Client: The target is a type II toxin-antitoxin system HicB family antitoxin from Erythrobacteraceae, possibly just one domain of it. Its sequence is: MPQQFYPAILYPSDQDGLFGVVVPGINVNVSASSEEAALQMAAAVLQDVIDDLASDDAGIPQPLKRADIEPNGGTIVLLPATMPGQSKRINITMDEDLIRRIDTVASNRSAFLASAARAQLAARG
Client: The binder is an 86-residue minibinder, and its starting sequence is: GKKRIRIRLRAFKISPKGTVYFYYSHKGISFFAAVVDLDYEKRTASVVLRFPSGYIAEVEAEIVKLDENGNIVLEMEADVPEEDLN

Modelled complex:
Amino acid sequence: MPQQFYPAILYPSDQDGLFGVVVPGINVNVSASSEEAALQMAAAVLQDVIDDLASDDAGIPQPLKRADIEPNGGTIVLLPATMPGQSKRINITMDEDLIRRIDTVASNRSAFLASAARAQLAARG
Amino acid sequence: GKKRIRIRLRAFKISPKGTVYFYYSHKGISFFAAVVDLDYEKRTASVVLRFPSGYIAEVEAEIVKLDENGNIVLEMEADVPEEDLN
């Protein structure tokens, strides 16, 4: 699965000590207590949004060109994202307790399962 | 029980259409948020919050700051289980 890099803007901390990261063009915003946490979560949220758009057959916005980004006091950084293949709806049967555990930790059940499947496939080589 | 908290989100370069996704983690409080139905004229938005316990809150937010670059600040209140406030 191809990897693309999305430019993002990392802002300096505000008066409350929060660092912000925004991915222009996709409406991803993250606030966290350190730059590392903000960047890690921005990459994770970006991936969740991309997977969500793919599962709904919505178009995935392309990364903006650096020239089209006005950082307004932030620093441009690049976030990796794995581009999913074409999505198809499938029906599966799964243990109810496992489903509940997935729903507890994931914002999108389908995205969680796809990510888990990708990880398992990568481990098998 | 639940405790009422005030939540303030900063968002940059927001498109007027589409869902805006937030993750917030600060001072032991974390949540995922999806912001929908932004209305720049009324200065309101609907927000769905999801906390680590799995609790979901749906609240009305106010746009308390808006600049010409599309940056906004949202404020809202939510009743949150105490287990999610650690």
């Amino acid at each position: 699965m191809p990897q693309q890099f999305y430019p993002a803007i990392l802002y300096p901390s505000d008066q409350d000590g929060l660092f912000g990261v925004v991915v222009p063009g996709i409406n991803v915003n993250v606030s966290a207590s350190s730059e590392e946490a903000a960047l890690q979560m921005a990459a994770a949220v970006l991936q969740d949004v991309i997977d969500d758009l793919a599962s709904d057959d919505a178009g995935i916005p392309q990364p903006l060109k650096r020239a089209d980004i006005e950082p307004n006091g932030g620093t441009i950084v690049l976030l990796p994202a794995t581009m999913p293949g074409q999505s198809k709806r499938i029906n599966i049967t799964m243990d109810e307790d496992l489903i509940r555990r997935i729903d507890t930790v994931a914002s999108n059940r389908s995205a969680f399962l796809a990510s888990a499947a990708r990880a398992q496939l990568a481990a098998r080589g | 029980g639940k405790k009422r908290i005030r939540i303030r989100l900063r968002a940059f370069k927001i498109s007027p259409k589409g869902t805006v996704y937030f993750y917030y983690s600060h001072k032991g409080i974390s949540f995922f948020a999806a912001v929908v139905d932004l209305d720049y004229e009324k200065r309101t938005a609907s927000v769905v919050l999801r906390f680590p316990s799995g609790y979901i809150a749906e609240v009305e937010a106010e746009i308390v700051k808006l600049d010409e670059n599309g940056n906004i600040v949202l404020e809202m209140e939510a009743d949150v289980p105490e287990e999610d406030l650690n």
Client: How does this starting design sit on the target?

Consultant: No trustworthy placement is predicted, so no contact can be assigned to any of its residues yet. Everything we discuss, structures and outcomes alike, is computed; none of it has been measured in a laboratory.

Client: Round one starts from that design. How do you rate K13I/Y24K/H26K as a modification to the binder's binding?

Consultant: K13 is in a loop, while Y24 and H26 are on the binder's second strand. What they touch beforehand is unknown. The prediction is harmful, most likely. The variant has no reliable pose either, so the contacts can't say which mutation costs the most. Chemically, the set removes a positive charge at 13 and adds lysines at 24 and 26.

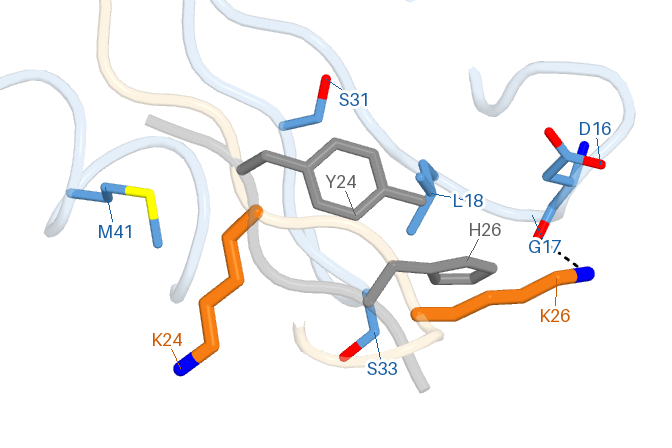
Close-up of Y24K and H26K, with the old side chains gray, the new ones orange and target residues, including D16, L18, S31 and M41, blue. Here and below, any dashes link polar atoms that lie close in one sampled model; the text counts only contacts that most of the models share.

Client: The starting design still stands. What is the effect of F12Q/Y21H/R50L on affinity for the target?

Consultant: F12 is a loop residue, Y21 is on strand 2 and R50 is on strand 4, all without assignable contacts. Affinity decreases, by prediction. The contacts remain undefined afterwards. One possible reason is that glutamine at 12 gives up a large greasy ring for a polar group, but the three mutations aren't separated.

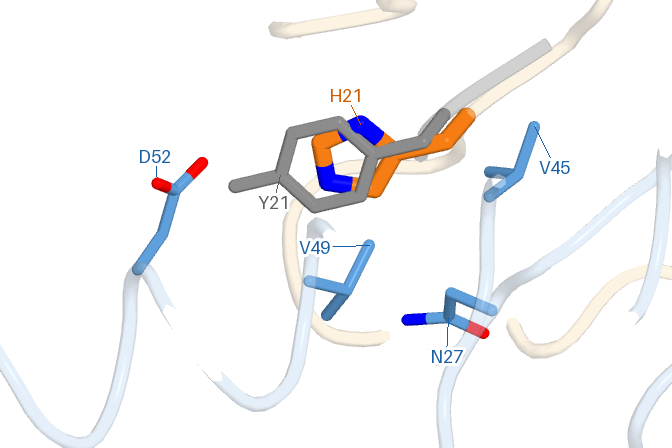
Close-up of Y21H beside the target's N27, V45, V49 and D52.

Client: Again from the starting design, which direction does predicted affinity move with R10I/I14L/V20E?

Consultant: R10 and I14 belong to the loop before strand 2, and V20 is on that strand. Their partners are unknown. The expected direction is downward. The new pose is no clearer, so nothing shows where the loss arises. I14L is the mildest swap; R10I removes a charge and V20E introduces one.

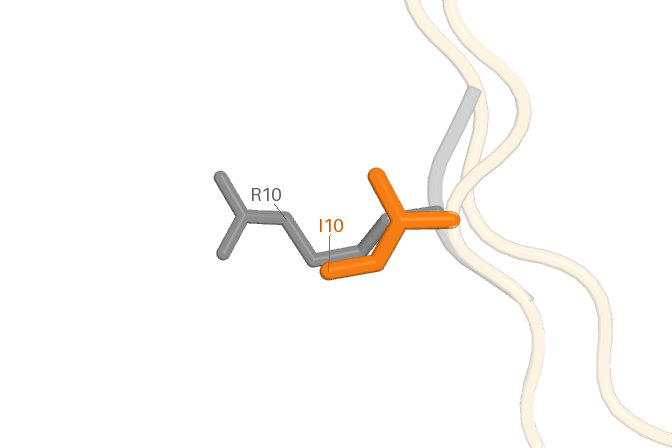
Close-up of R10I, with the old binder laid onto the new pose and no target residue close enough to be drawn.

Client: With the same parent, how would you characterise the impact of K13Y/K17Q/K27Y on the bound state?

Consultant: All three lysines are in loops, and none has a contact we can rely on. The bound state is predicted to be destabilised. No dependable contacts appear for the replacements. The set strips three positive charges from the binder, which may matter against a target with many acidic residues, though the model doesn't show where.

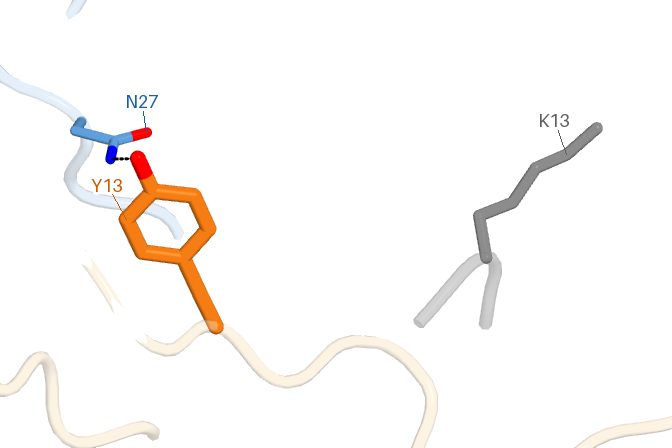
Close-up of K13Y near the target's N27, with the old binder laid onto the new pose.

Client: The starting design is still the parent. How do you rate A11L/F12V/Y23L?

Consultant: A11 and F12 are neighbours in the loop, and Y23 is on strand 2, again with no assignable contacts. Harmful, most likely, according to the prediction. All three new side chains are greasy, so polarity alone is a poor explanation. Two aromatic rings are lost, but the contacts can't confirm that as the cause.

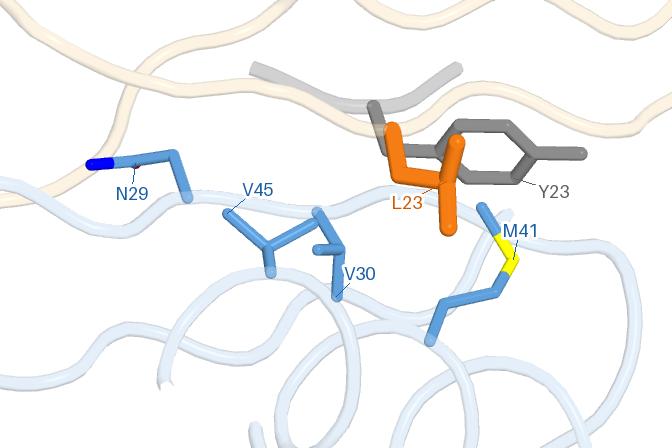
Close-up of Y23L beside the target's N29, V30, M41 and V45.

Client: What does F22N/P52N do to the starting design's affinity for the target?

Consultant: F22 is on strand 2 and P52 is in a distant loop. Neither has a defined partner. Affinity is predicted to decrease. Asparagine at 22 is smaller and more polar than phenylalanine, so lost packing is a fair guess, but there is still no reliable interface to check it against.

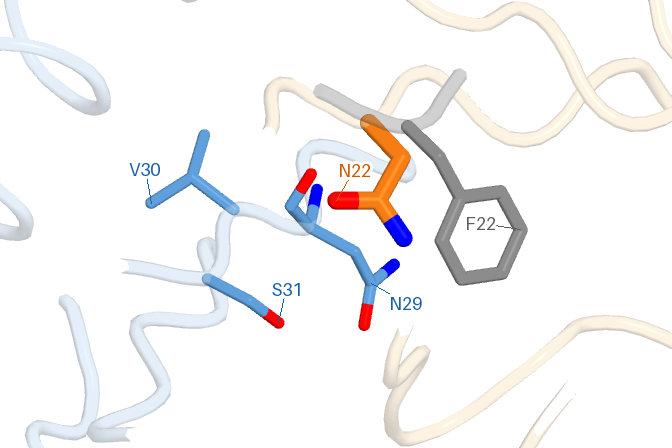
Close-up of F22N beside the target's N29, V30 and S31.

Client: Staying with the starting design, which way does affinity move with F12M/F22Y/S25E?

Consultant: F12 is in the loop, and F22 and S25 are on strand 2, with their starting contacts unknown. The predicted direction is upward, and by a large margin, so this becomes the best design so far. An interface can now be read. M12 packs against the target's Y11, and its backbone hydrogen-bonds to N29. Y22 packs on N29 and hydrogen-bonds to S31. E25 pairs backbone to backbone with S31 and S33, packs on A32, and its side chain hydrogen-bonds to both the backbone and side chain of S33. Glutamate's longer, polar side chain probably helps there, but the gain belongs to the trio.

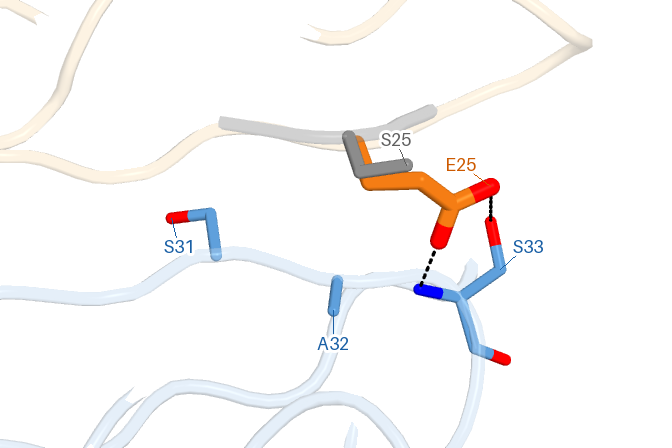
Close-up of S25E beside the target's S31, A32 and S33.

Client: From this new parent, what is the impact of A11G/Y24K on the bound state?

Consultant: Both residues have only light contacts: A11 with the target's N29, and Y24 with L18 and S31. The bound state is nonetheless predicted to be strongly destabilised. The confident placement disappears, leaving no new contacts to compare. Such slight touches don't explain so large a loss.

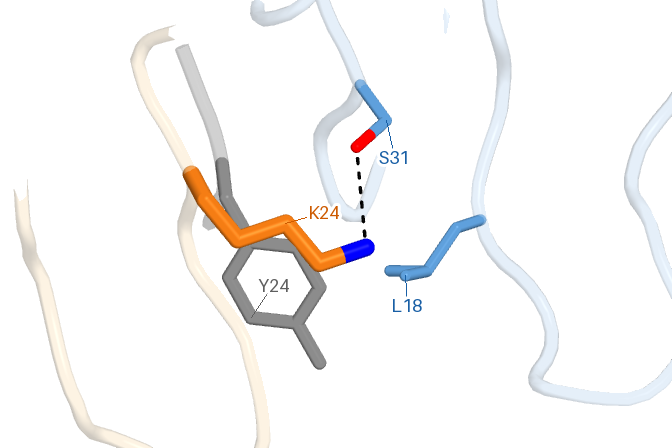
Close-up of Y24K beside the target's L18 and S31.

Client: The M12/Y22/E25 design remains the parent. How do you rate R10W/P16V/E25T?

Consultant: R10 only grazes the target's N29, P16 has no steady contact, and E25 has the strand pairing and S33 hydrogen bonds just described. Harmful, most likely, is the prediction. The pose changes. W10 gains a lot: it packs on Y11, D14, L18, F19, G20 and N29, hydrogen-bonds to S31, and its backbone bonds to N29. V16 still touches nothing steadily, and T25 only brushes S31 and M41. Threonine is shorter and uncharged, so losing glutamate's hydrogen bonds may outweigh tryptophan's gains.

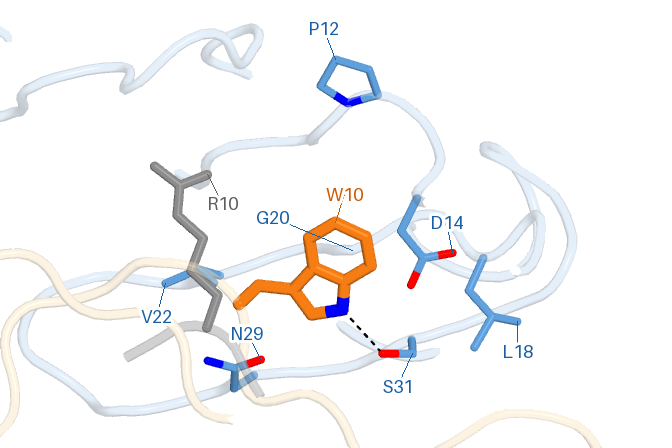
Close-up of R10W among target residues including Y11's neighbour P12, D14, L18, V22, N29 and S31, with the old binder laid onto the new pose.

Client: On the same best design so far, how does Y22F/F32W/R50I affect affinity?

Consultant: Y22 packs on the target's N29 and hydrogen-bonds to S31. F32, on strand 3, packs on M41 and V45. R50, on strand 4, lightly meets V105. Affinity is predicted to decrease sharply, and the confident pose is lost. Phenylalanine has no hydroxyl, so it can't keep the side-chain bond to S31. That may contribute, but F32W and R50I changed alongside it.

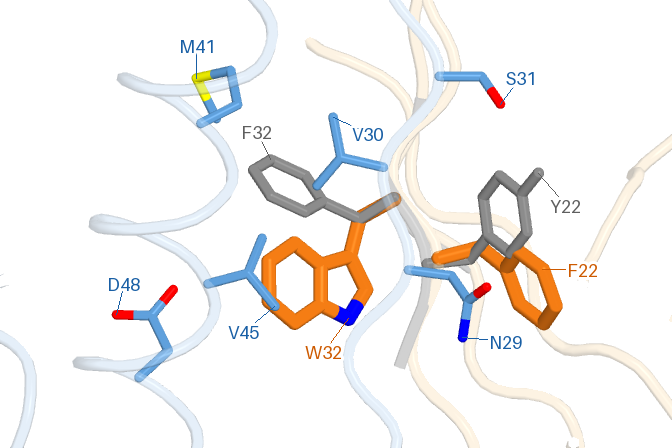
Close-up of Y22F and F32W near the target's N29, S31, M41 and V45, with the variant laid onto the earlier design's pose.

Client: Same parent again: which direction does affinity move with Y21Q/H26Y?

Consultant: Y21 pairs through its backbone with the target's N27 and N29 and packs on V49. H26's side chain hydrogen-bonds to the backbone of D16 and packs on L18. The prediction points downward, a long way. No reliable contacts remain. Glutamine has no aromatic ring to set against V49, a likely part of the loss, although H26Y can't be excluded.

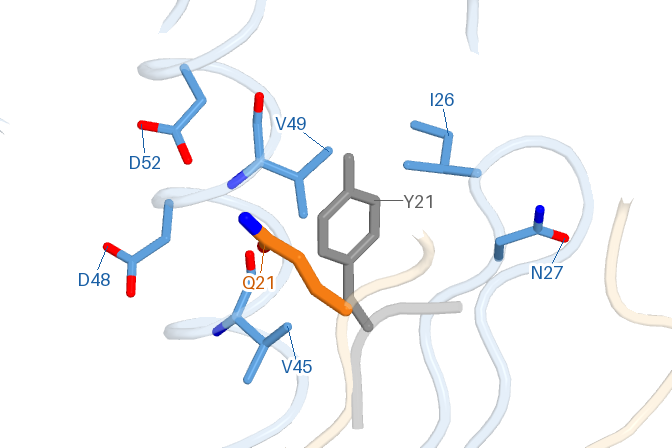
Close-up of Y21Q near the target's N27, V45, V49 and D52, with the variant laid onto the earlier design's pose.

Client: The parent hasn't changed. What does K3L/Y24K do to the bound state?

Consultant: K3, on strand 1, has no steady contact, and Y24 lightly touches the target's L18 and S31. The bound state is predicted to be stabilised, a plain gain, so both mutations carry forward. L3 still touches nothing steadily, and K24 keeps the same light contacts. The change is elsewhere, as the pose shifts. L9 now packs on N29, and R10 packs on Y11 with a backbone hydrogen bond to N29. M12 gives up those two contacts, and S15 loses a backbone bond to N27. The mutated positions themselves don't explain the gain.

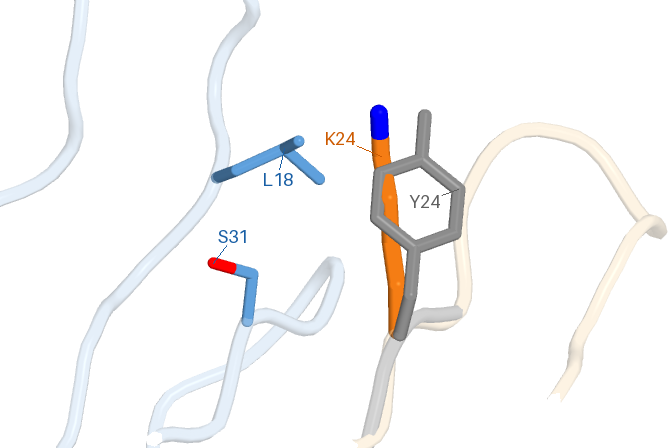
Close-up of Y24K beside the target's L18 and S31.

Client: With L3 and K24 in place, how do you rate R10H/Y21R/Y22I?

Consultant: R10 now packs on the target's Y11 and G20, forms a salt bridge with D14 and has its backbone bond to N29. Y21 keeps its strand pairing and V49 packing, and Y22 packs on N29. The prediction is strongly harmful, most likely. H10 packs on Y11 and V22 and keeps the backbone bond, but the salt bridge goes. R21 keeps Y21's contacts and adds a salt bridge with D52. I22 only skims N29, while H26 gains packing on D16. The lost charge pair at 10 and lost ring at 22 are plausible costs, unseparated here.

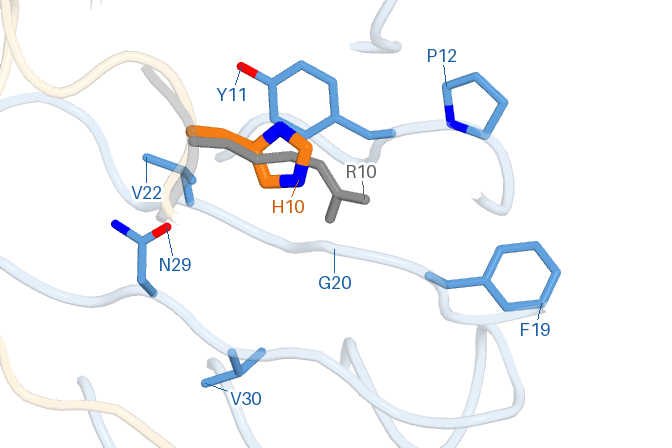
Close-up of R10H among target residues including Y11, P12, G20, V22 and N29.

Client: From the same parent, what is the effect of K24L/K27Q/F32Q on affinity?

Consultant: K24 lightly touches the target's L18 and S31, K27 in the next loop lightly touches S33, and F32 packs on M41 and V45. Affinity is predicted to decrease greatly. L24 packs more fully on L18 and S31, and Q27 is little changed. Q32, however, keeps only a faint contact with D48. Replacing a greasy ring with a polar side chain beside M41 and V45 is the likeliest cost.

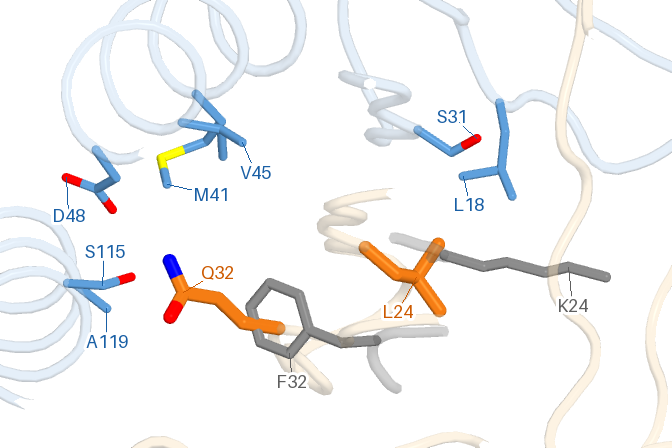
Close-up of K24L and F32Q near target residues including L18, S31, M41, V45 and D48.

Client: Still on that parent, which way does affinity move with A11G/Y22E/K24R?

Consultant: A11 grazes the target's Y11 and V22, Y22 packs on N29, and K24 has its light touches on L18 and S31. Downward, the model predicts, and by a large margin. G11 has no steady contact, E22 only brushes V30 and S31, and R24 matches K24. R8 gains packing on D14, but P16 loses its packing on G25 and N27 and its backbone bond to N27. Trading an aromatic ring for a charged side chain at 22 probably hurts, though it isn't isolated.

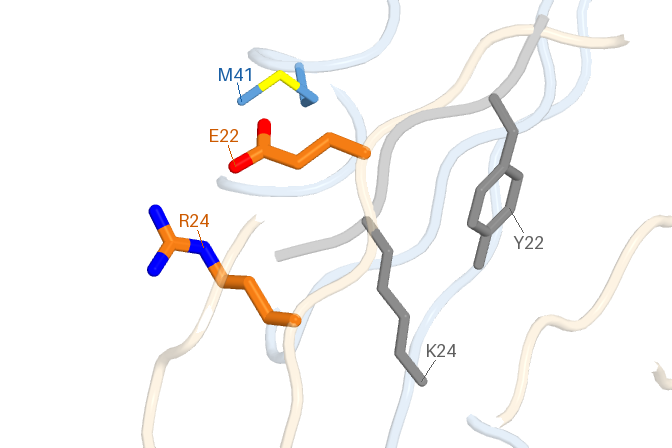
Close-up of Y22E and K24R near the target's M41, with the old binder laid onto the new pose.

Client: What would Y22F/H26P do to the bound state of the best design so far?

Consultant: Y22 packs on the target's N29. H26 hydrogen-bonds to the backbone of D16 and packs on L18. The bound state is predicted to be strongly destabilised. F22 packs on S31 instead, and P26 holds nothing steadily. P16 loses its packing on N27, and Y23 loses its backbone pairing with N29 and its packing on V30. Proline fits poorly within a strand, which may explain part of this.

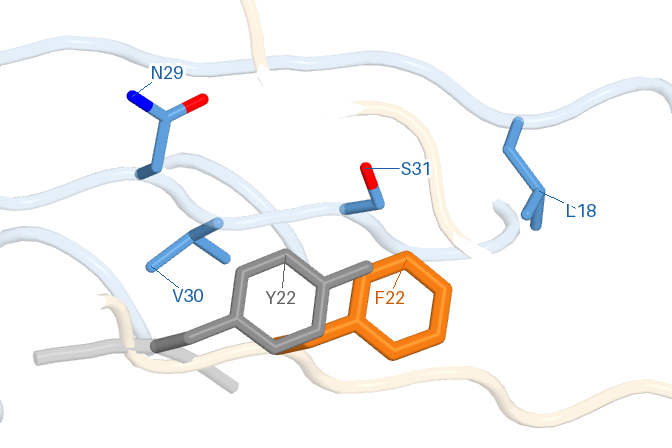
Close-up of Y22F beside the target's L18, N29, V30 and S31.

Client: The parent is unchanged. How do you rate A11G/K13G/S15Q?

Consultant: These three share the loop before strand 2. A11 lightly touches the target's Y11 and V22, K13 has no steady contact, and S15 lightly touches N27. Beneficial, most likely, is the prediction, a plain gain, and all three carry forward. G11's backbone now hydrogen-bonds to Y11, G13 grazes N72, and Q15 touches nothing steadily. R10's side chain gains a bond to the backbone of P12, and M12 packs on V22 and V23. P16 loses its contacts with G25 and N27. Glycine is flexible, so the loop may settle more closely, but the credit belongs to the set.

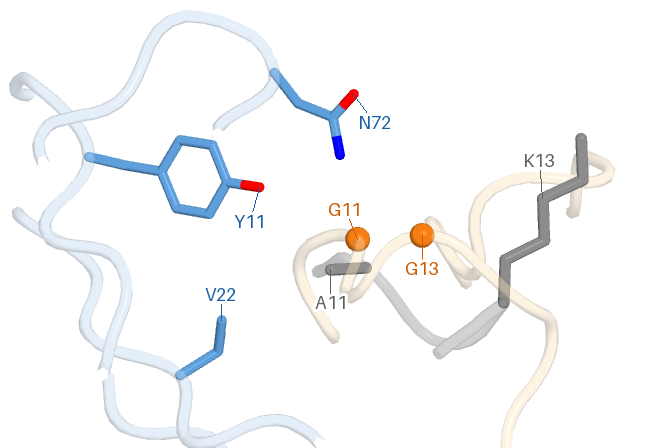
Close-up of A11G and K13G beside the target's Y11, V22 and N72.

Client: On this updated design, how does L9N/M12L/V20A affect affinity?

Consultant: L9, on strand 1, packs on the target's N29. M12 packs on V22, V23, P24, N27 and N29, and V20 packs on N27. Affinity is predicted to decrease greatly, and the confident pose vanishes. L9N swaps a greasy side chain for a polar one and V20A trims one down, so lost packing is likely, but M12L may share the blame.

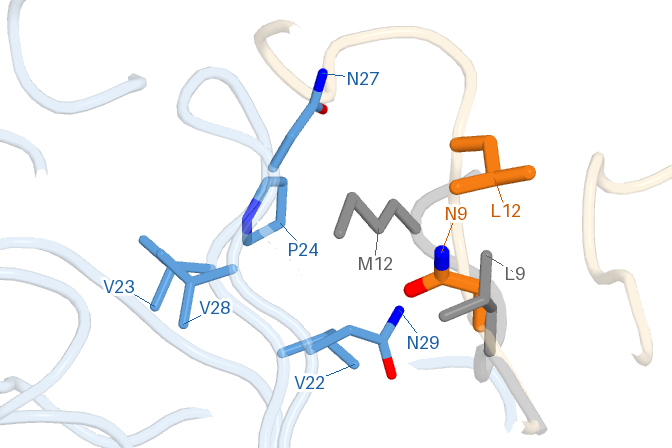
Close-up of L9N and M12L near target residues including V22, V23, P24, N27 and N29, with the variant laid onto the earlier design's pose.

Client: Where does that leave the overall best?

Consultant: It is the design from the A11G/K13G/S15Q round, predicted to be far better than the start and with a confident modelled interface. It also carries K3L, F12M, F22Y, Y24K and S25E. Its sequence is: GKLRIRIRLRGMGIQPKGTVYYYKEHKGISFFAAVVDLDYEKRTASVVLRFPSGYIAEVEAEIVKLDENGNIVLEMEADVPEEDLN

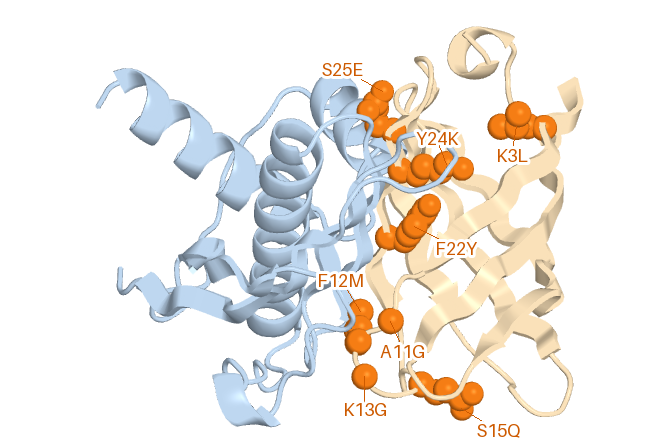
The whole final complex, with the target pale blue, the binder pale orange and the side chains that differ from the start shown as orange spheres.

Client: So what does this target want from a binder?

Consultant: The predictions favor a strand that pairs with the target's N27 to S33 stretch, with a close-fitting loop before it. On that strand, Y21 and Y23 pair through their backbones while their side chains pack, Y21 on V49 and Y23 on V30 and M41. Y22 packs on N29; every replacement tried from a confident pose (F, I or E) sits in a losing set. E25 should stay long, acidic and able to hydrogen-bond with S33.

In the loop, position 10 favors arginine, which forms a salt bridge with D14 and hydrogen-bonds to the backbones of P12 and L18. Position 12 favors methionine, packed among V22, V23 and P24. Greasy side chains suit L9 and V20 against N27 and N29, and F32 against M41 and V45. H26 packs on L18, and lysine, tyrosine and proline there all appear in losing sets.

Avoid polar replacements at 9 and 32, a charge at 20 or 22, and proline at 26. Hold these as leanings, because every round changed several residues at once. Context matters too: A11G and Y24K each appear in both winning and losing sets, so neither is good or bad by itself.